Side-chain requirements of a nanobody against a Methylothermaceae SHSP domain

The most distinctive residue of the site was a tyrosine on one of the target's strands, which the starting nanobody met through both packing and a backbone hydrogen bond. The target was an SHSP domain-containing protein from Methylothermaceae, possibly a single domain of it. All structures and changes in binding were predicted computationally, and none was measured at the bench.

Target sequence: MRQRDPLDWMWLQAIEMLEKAERFNRLFFQIQRSRARLPAWEPPVDMVETLNELHITAVLPGIRAEQVEVVIEGGMVRIAGERLPPVMPSTTQIHRLEIPFGRFERRIHLPPGRYELLHSEYQQGCLRISFRKRA

Starting nanobody: QVQLVESGGGLVQAGGSLRLSCAASGFTVSTKSMYWYRQAPGKEREWVAAIESGGGGTEYADSVKGRFTISRDNAKNTVYLQMNSLKPEDTAVYYCYVFYGRSYWGQGTQVTVSA

Structure prediction before any mutation:
């Protein structure tokens, strides 16, 4: 799966914000929009394994801790939530807009094996999930 | 302080029904996805059911689909698991789970299904 969905999704979100707040015309971008379902961006993830544990770290900068969902579904971890866009007054001039915002979701298949969730926590812009490996 | 307290477990014959409750405090259950897990003796804890925040959908593990129903009562800040057509294989400690900045688990409630 290519990593182009977050960029396309961000531009669609930016256009929606402009339309809602100031009703700007479409001079900014000629983007074909669809409101049936907006794509979700995928946070970058590291997954590392030690002798007895499996550790996952996901980068989710600038979100409220309570807006993240973490669940284990049959050997897969699902990370989901929403990162709100920055407040952009009508006079905003965008020079760069690279950090994804809006709905995110990442499904992570664990390596073969049995795992027990030890804990998970969002702190300092990172979501950390730890598992104990079981025989 | 987030706290989850399960209740409603017990001994039931195969084919019977039970309803589990998970009373939550420290947050509003309607604002979070809520989950049930279970752990049989000697086995890993496994996901059973989920109910999404804000009136979203529900999801179930294949082993319980069609027999279990997760629901929420926002006025009581409580999540339920209605378990029907119970089988001996459903015998486990059942746990309520939420992620609210970190993972939180209840202490669990024992369900035992006899033949």
């Amino acid at each position: 799966m290519r990593q182009r969905d977050p960029l396309d999704w961000m531009w669609l979100q930016a256009i929606e914000m402009l339309e809602k707040a100031e009703r700007f015309n479409r001079l900014f971008f000629q983007i074909q929009r669809s409101r049936a379902r907006l794509p979700a961006w995928e946070p970058p993830v590291d997954m590392v394994e030690t002798l007895n544990e499996l550790h996952i770290t996901a980068v989710l900068p600038g979100i409220r801790a309570e807006q993240v969902e973490v669940v284990i579904e049959g050997g897969m971890v699902r990370i989901a939530g929403e990162r709100l866009p920055p407040v952009m007054p009508s006079t905003t001039q965008i020079h760069r807009l690279e950090i994804p915002f809006g709905r995110f979701e990442r499904r992570i298949h664990l390596p073969p094996g049995r795992y027990e969730l030890l804990h998970s926590e969002y702190q300092q812009g990172c979501l950390r999930i730890s598992f104990r490996k079981r025989a | 302080q987030v706290q989850l307290v399960e209740s409603g477990g017990g001994l039931v014959q195969a084919g019977g029904s039970l309803r589990l409750s998970c009373a939550a405090s420290g947050f509003t259950v309607s604002t979070k996805s809520m989950y049930w897990y279970r752990q049989a003796p000697g086995k890993e804890r496994e996901w059973v059911a989920a109910i999404e925040s804000g009136g979203g959908g529900t999801e179930y593990a294949d082993s319980v689909k069609g027999r279990f129903t997760i629901s929420r009562d926002n006025a009581k800040n409580t999540v339920y698991l209605q378990m029907n057509s119970l089988k001996p294989e459903d015998t486990a400690v059942y746990y309520c789970y939420v992620f609210y900045g970190r993972s939180y688990w209840g202490q669990g409630t024992q369900v035992t299904v006899s033949a």

Residues were numbered sequentially along each chain, without an antibody scheme. At the start, binder CDR1 and framework residues lay mainly along the target from Glu66 to Glu73, while CDR3 bridged that stretch and the strand bearing the tyrosine, Tyr122.

Round 1. The replacement p.Ser103Thr altered a CDR3 serine that shared a backbone hydrogen bond with target Ser120. The variant ranked better than the start and became the running best. Threonine kept that bond, added another to Ser120 and rested against target Leu117, suggesting that a hydroxyl with an extra methyl suited this partly polar, partly hydrophobic spot.

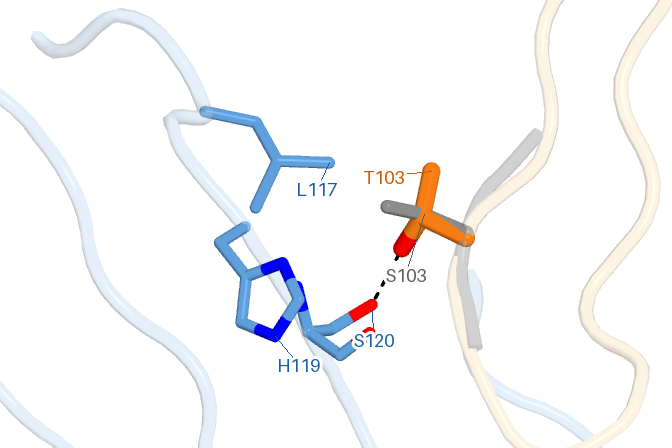
The replacement p.Ser103Thr beside target Leu117, His119 and Ser120, with the old side chain gray, the new one orange and target residues blue. Only one of the repeated predictions is pictured each time, with dashes for its possible hydrogen bonds; only those that persist from model to model count as bonds in the text.

Round 2. In p.Tyr35Trp/p.Phe99Leu, the CDR1 tyrosine had touched target Val71, and the CDR3 phenylalanine had nestled among target Val68, Val70, Ser120, Glu121, Tyr122 and Leu127. The pair was predicted to weaken binding greatly and was dropped. No reliable complex emerged. Leucine may have underfilled the patch, or tryptophan may have crowded Val71.

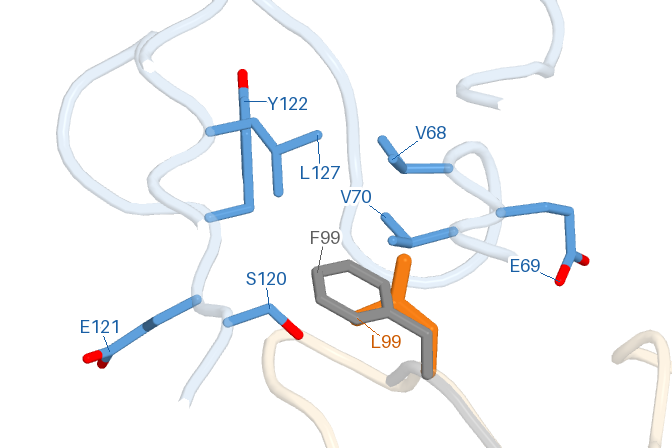
The replacement p.Phe99Leu, laid onto the earlier pose, near target Val68, Val70, Tyr122 and Leu127.

Round 3. With p.Thr103Tyr, a large aromatic replaced the threonine contacting target Leu117 and Ser120. This design scored far below the running best, which was retained. Its placement was uncertain, but the ring was plausibly too bulky where the two backbones met.

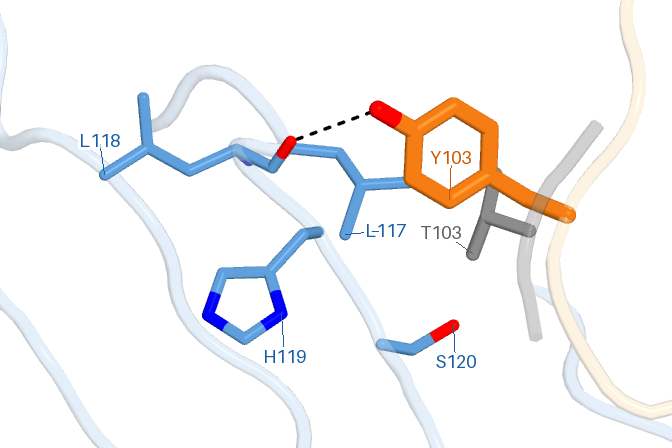
The replacement p.Thr103Tyr with target Leu117 to Ser120.

Round 4. The CDR3 pair p.Tyr100Pro/p.Thr103Met changed the tyrosine lying against target Glu66 and the threonine beside target Leu117 and Ser120. By the model, the variant was much less likely to bind, and it was set aside. It had no dependable pose. Proline could have distorted the loop, and methionine lacked threonine's compact, branched shape, but their effects were not separated.

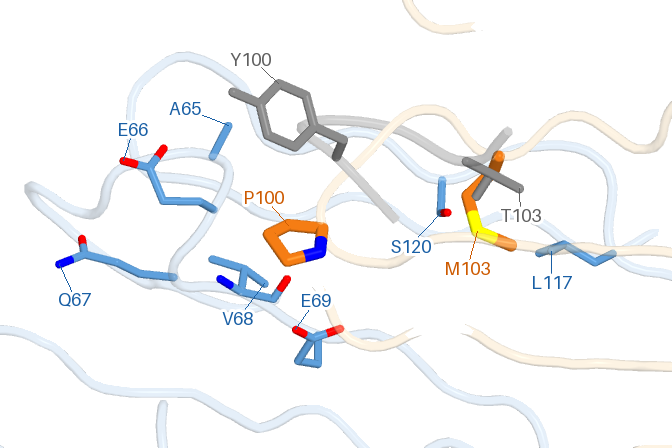
The pair p.Tyr100Pro/p.Thr103Met, overlaid on the earlier pose, with target Glu66, Leu117 and Ser120.

Round 5. The replacements p.Tyr35Met/p.Phe99Asp removed the rings that met target Val71 and the patch between target Val68 and Tyr122, respectively. The result ranked far worse and was not kept. Although no contacts could be trusted, burying an aspartate among hydrophobic residues was a likely cost; methionine's share remained unknown.

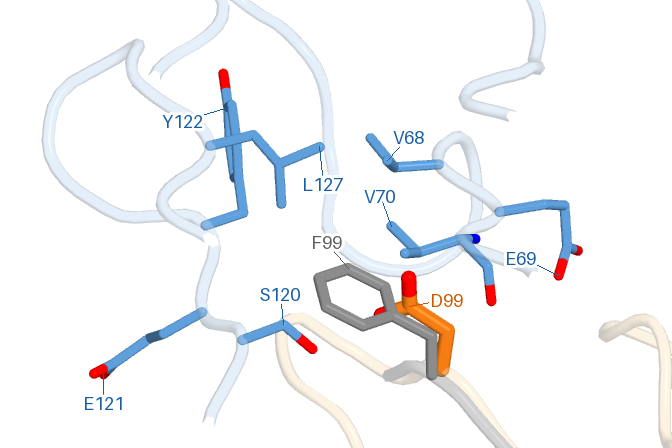
The replacement p.Phe99Asp, superposed on the earlier pose, among target Val68, Val70, Glu121 and Tyr122.

Round 6. In p.Tyr97Lys/p.Gly101Phe, the CDR3 tyrosine had leaned on target Val70 and hydrogen-bonded to its backbone, while the glycine had paired with the backbone of target Tyr122. A far weaker binder was expected, so the running best stood. The variant could not be placed reliably, perhaps because lysine lost the ring's fit or phenylalanine strained the loop.

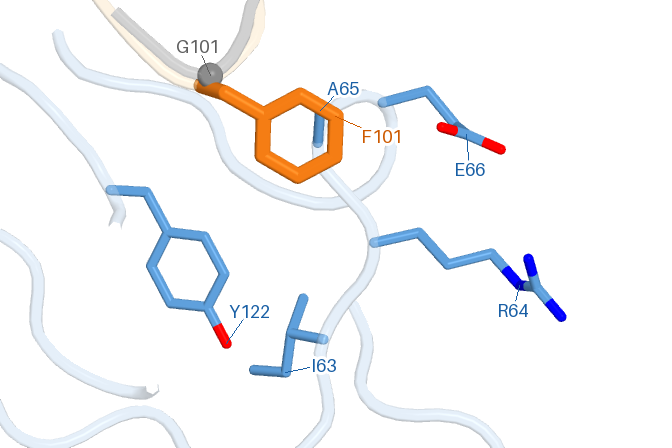
The replacement p.Gly101Phe, laid onto the earlier pose, near target Ala65, Glu66 and Tyr122.

Round 7. The single replacement p.Phe99Asn exchanged the ring spanning target Val68, Val70, Tyr122 and their neighbors for a small amide. It was predicted to weaken binding sharply and was discarded. No credible pose remained. This result isolated position 99 and suggested that the interface depended on hydrophobic bulk there.

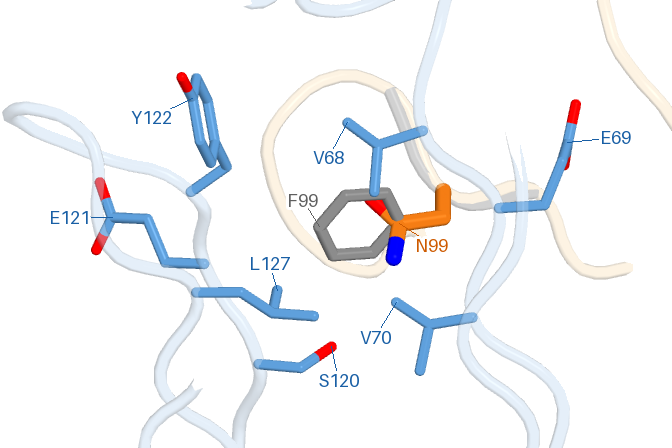
The replacement p.Phe99Asn, overlaid on the earlier pose, with target Val68, Val70, Tyr122 and Leu127.

Round 8. The replacement p.Tyr35Val shortened the CDR1 side chain resting on target Val71. It scored above the running best and was carried forward with Thr103. Valine still touched Val71, and binder Ser33 gained a hydrogen bond to target Glu69. The smaller residue may have let CDR1 settle more closely along the strand.

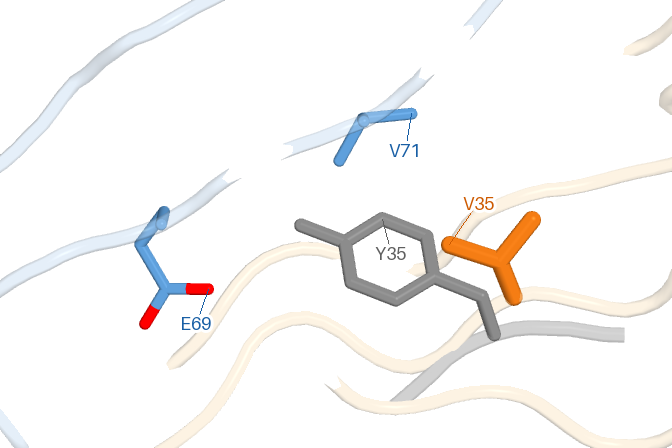
The replacement p.Tyr35Val beside target Glu69 and Val71.

Round 9. In p.Phe99Met/p.Arg102Asn, the phenylalanine had covered the patch around target Val70 and Tyr122, and the CDR3 arginine had lain against target Glu121. The design ranked far worse and went no further. Its binding geometry was unresolved. Flexible methionine may have substituted poorly for a flat ring, although losing a positive charge near Glu121 could also have mattered.

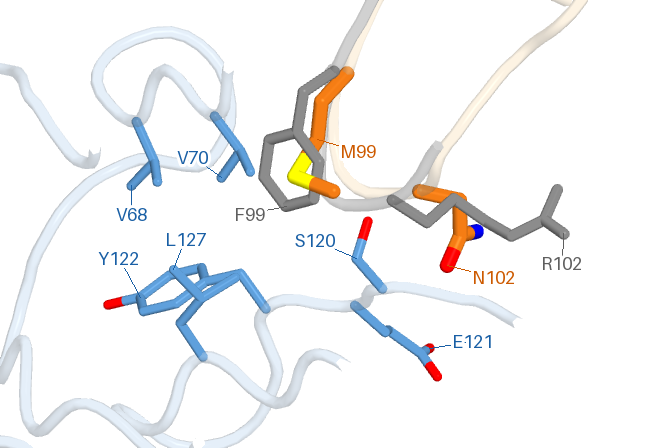
The pair p.Phe99Met/p.Arg102Asn, superposed on the earlier pose, near target Val70, Glu121 and Tyr122.

Round 10. With p.Tyr97Trp, a larger aromatic replaced the tyrosine that touched target Val70 and bonded to its backbone. The model made binding much less likely, and tyrosine was retained. No trustworthy complex was obtained. Aromatic character alone seemed insufficient, probably because tryptophan was wider and lacked the hydroxyl.

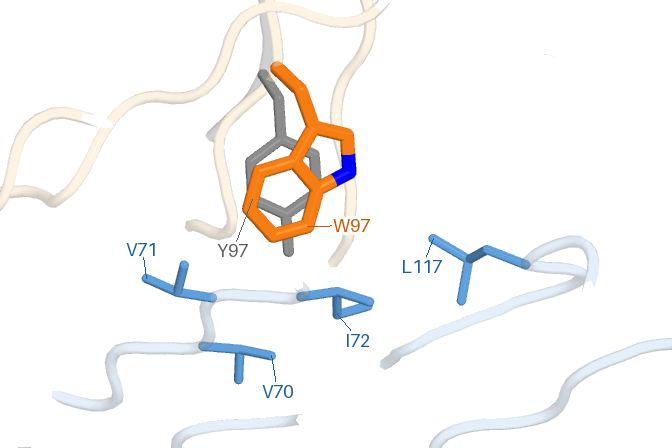
The replacement p.Tyr97Trp with target Val70, Val71, Ile72 and Leu117.

Round 11. The pair p.Thr31His/p.Phe99Ile changed a CDR1 threonine that only grazed target Glu66 and Glu69, together with the ring seated between target Val70 and Tyr122. It scored far below the running best and was dropped. The pose was again uncertain. Loss of the ring was the likelier cause, given round 7, but histidine could not be excluded.

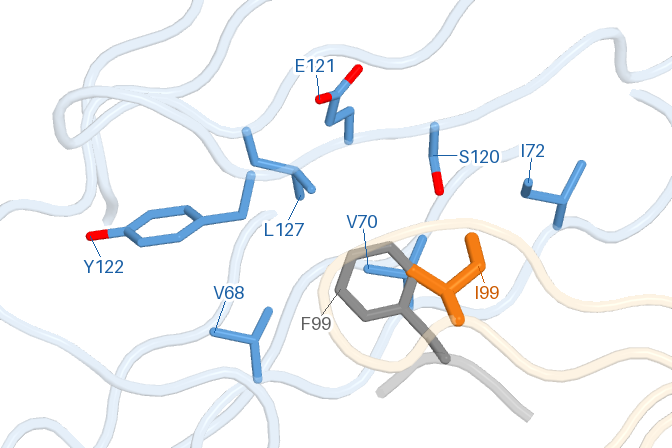
The replacement p.Phe99Ile among target Val68, Val70, Tyr122 and Leu127.

Round 12. In p.Ser33Met/p.Glu52Lys, the CDR1 serine had bonded to target Glu69 through backbone and side chain, while the CDR2 glutamate had scarcely reached target Arg78. The pair was predicted to strengthen binding and joined the running best. Methionine kept the backbone bond and lay against Glu69, whereas lysine brought a like charge near Arg78. Binder Glu59 gained a salt bridge to Arg78, and binder Thr103 renewed its contact with target Leu117, though binder Val35 lost target Val71. The gains presumably outweighed the costs, but neither replacement could be credited alone.

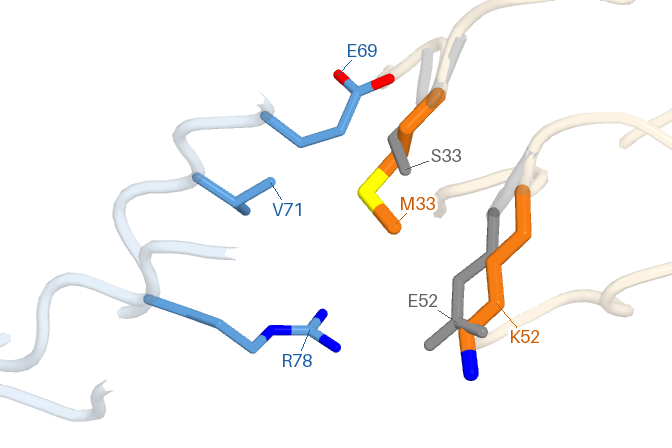
The pair p.Ser33Met/p.Glu52Lys beside target Glu69, Val71 and Arg78.

Round 13. The replacements p.Met33Glu/p.Glu59Gln altered the methionine on target Glu69 and the CDR2 glutamate that bridged to target Arg78 while lying near target Glu73. The variant was expected to be a stronger binder, and both were adopted. Binder Glu33 kept the backbone bond, touched target Glu69 and Val71, and took over the salt bridge. Binder Gln59 made only marginal contact, and binder Val35 returned to Val71. Relocating the bridge and neutralizing position 59 may together have compensated for placing Glu33 near the target's acidic Glu69 and Glu73.

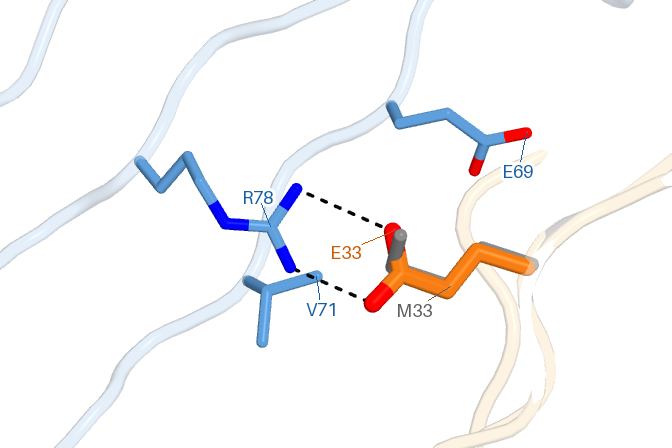
The replacement p.Met33Glu with target Glu69, Val71 and Arg78.

Round 14. The replacement p.Lys52Phe removed the positive charge beside target Arg78. It ranked worse, so lysine stayed. Phenylalanine hardly met Arg78, and the contacts did not explain the decline, since an apparent repulsion had been relieved.

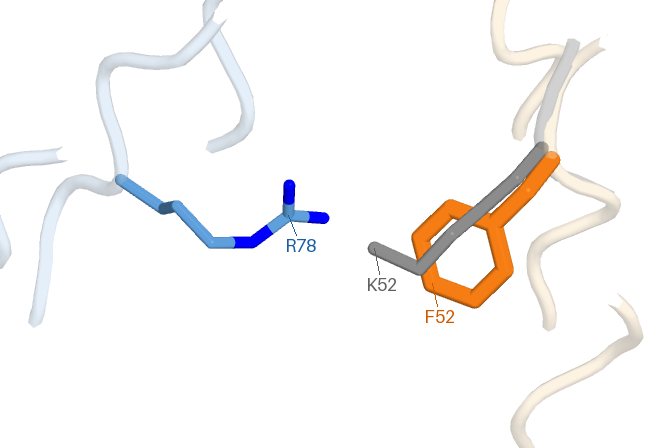
The replacement p.Lys52Phe beside target Arg78.

Round 15. With p.Gly101Asp, an acidic side chain was added where the CDR3 backbone bonded to target Tyr122. The variant scored far below the running best and was not adopted. The nanobody took a different pose, in which Asp101 lacked that bond and only brushed target Arg128. As in round 6, the loop may have needed glycine's small size or flexibility.

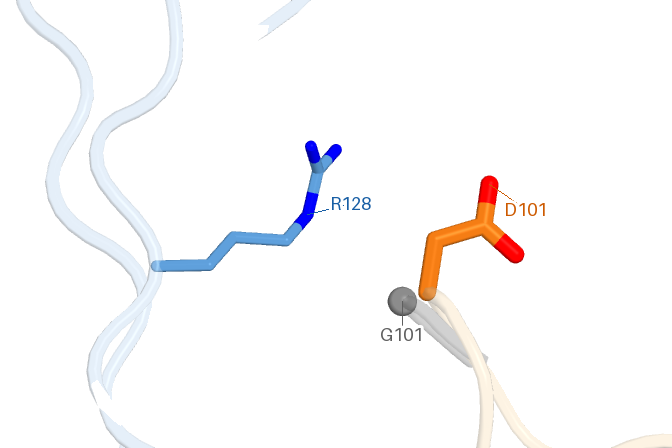
The replacement p.Gly101Asp near target Arg128, with the old binder laid onto the new pose.

The best design overall came from round 13 and carried p.Ser33Glu/p.Tyr35Val/p.Glu52Lys/p.Glu59Gln/p.Ser103Thr. It ranked far better than the start, and its interface was predicted with confidence.

Final nanobody: QVQLVESGGGLVQAGGSLRLSCAASGFTVSTKEMVWYRQAPGKEREWVAAIKSGGGGTQYADSVKGRFTISRDNAKNTVYLQMNSLKPEDTAVYYCYVFYGRTYWGQGTQVTVSA

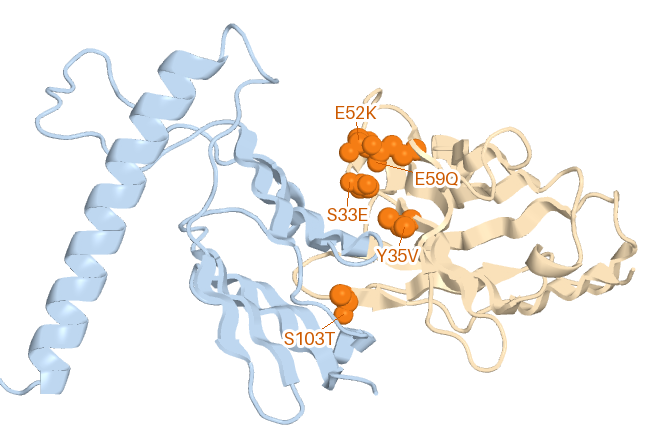
The whole final complex, with the target pale blue, the binder pale orange and side chains differing from the start as orange spheres.

Taken together, the predictions favored a binder whose CDR3 kept Phe99 across the hydrophobic patch, Tyr97 bonded to target Val70, Gly101 against target Tyr122 and a compact threonine at 103. Binder Lys32, Tyr37, Glu44 and Trp47 also made contacts but were never varied. Around this core, the model preferred a small hydrophobic valine at binder position 35 and, in combination, Glu33 paired with target Arg78, lysine at 52 and neutral glutamine at 59. It disfavored every design lacking the ring at 99, although only asparagine was tested alone, as well as designs with a large residue at 103, a side chain at 101, lysine or tryptophan at 97, or phenylalanine at 52.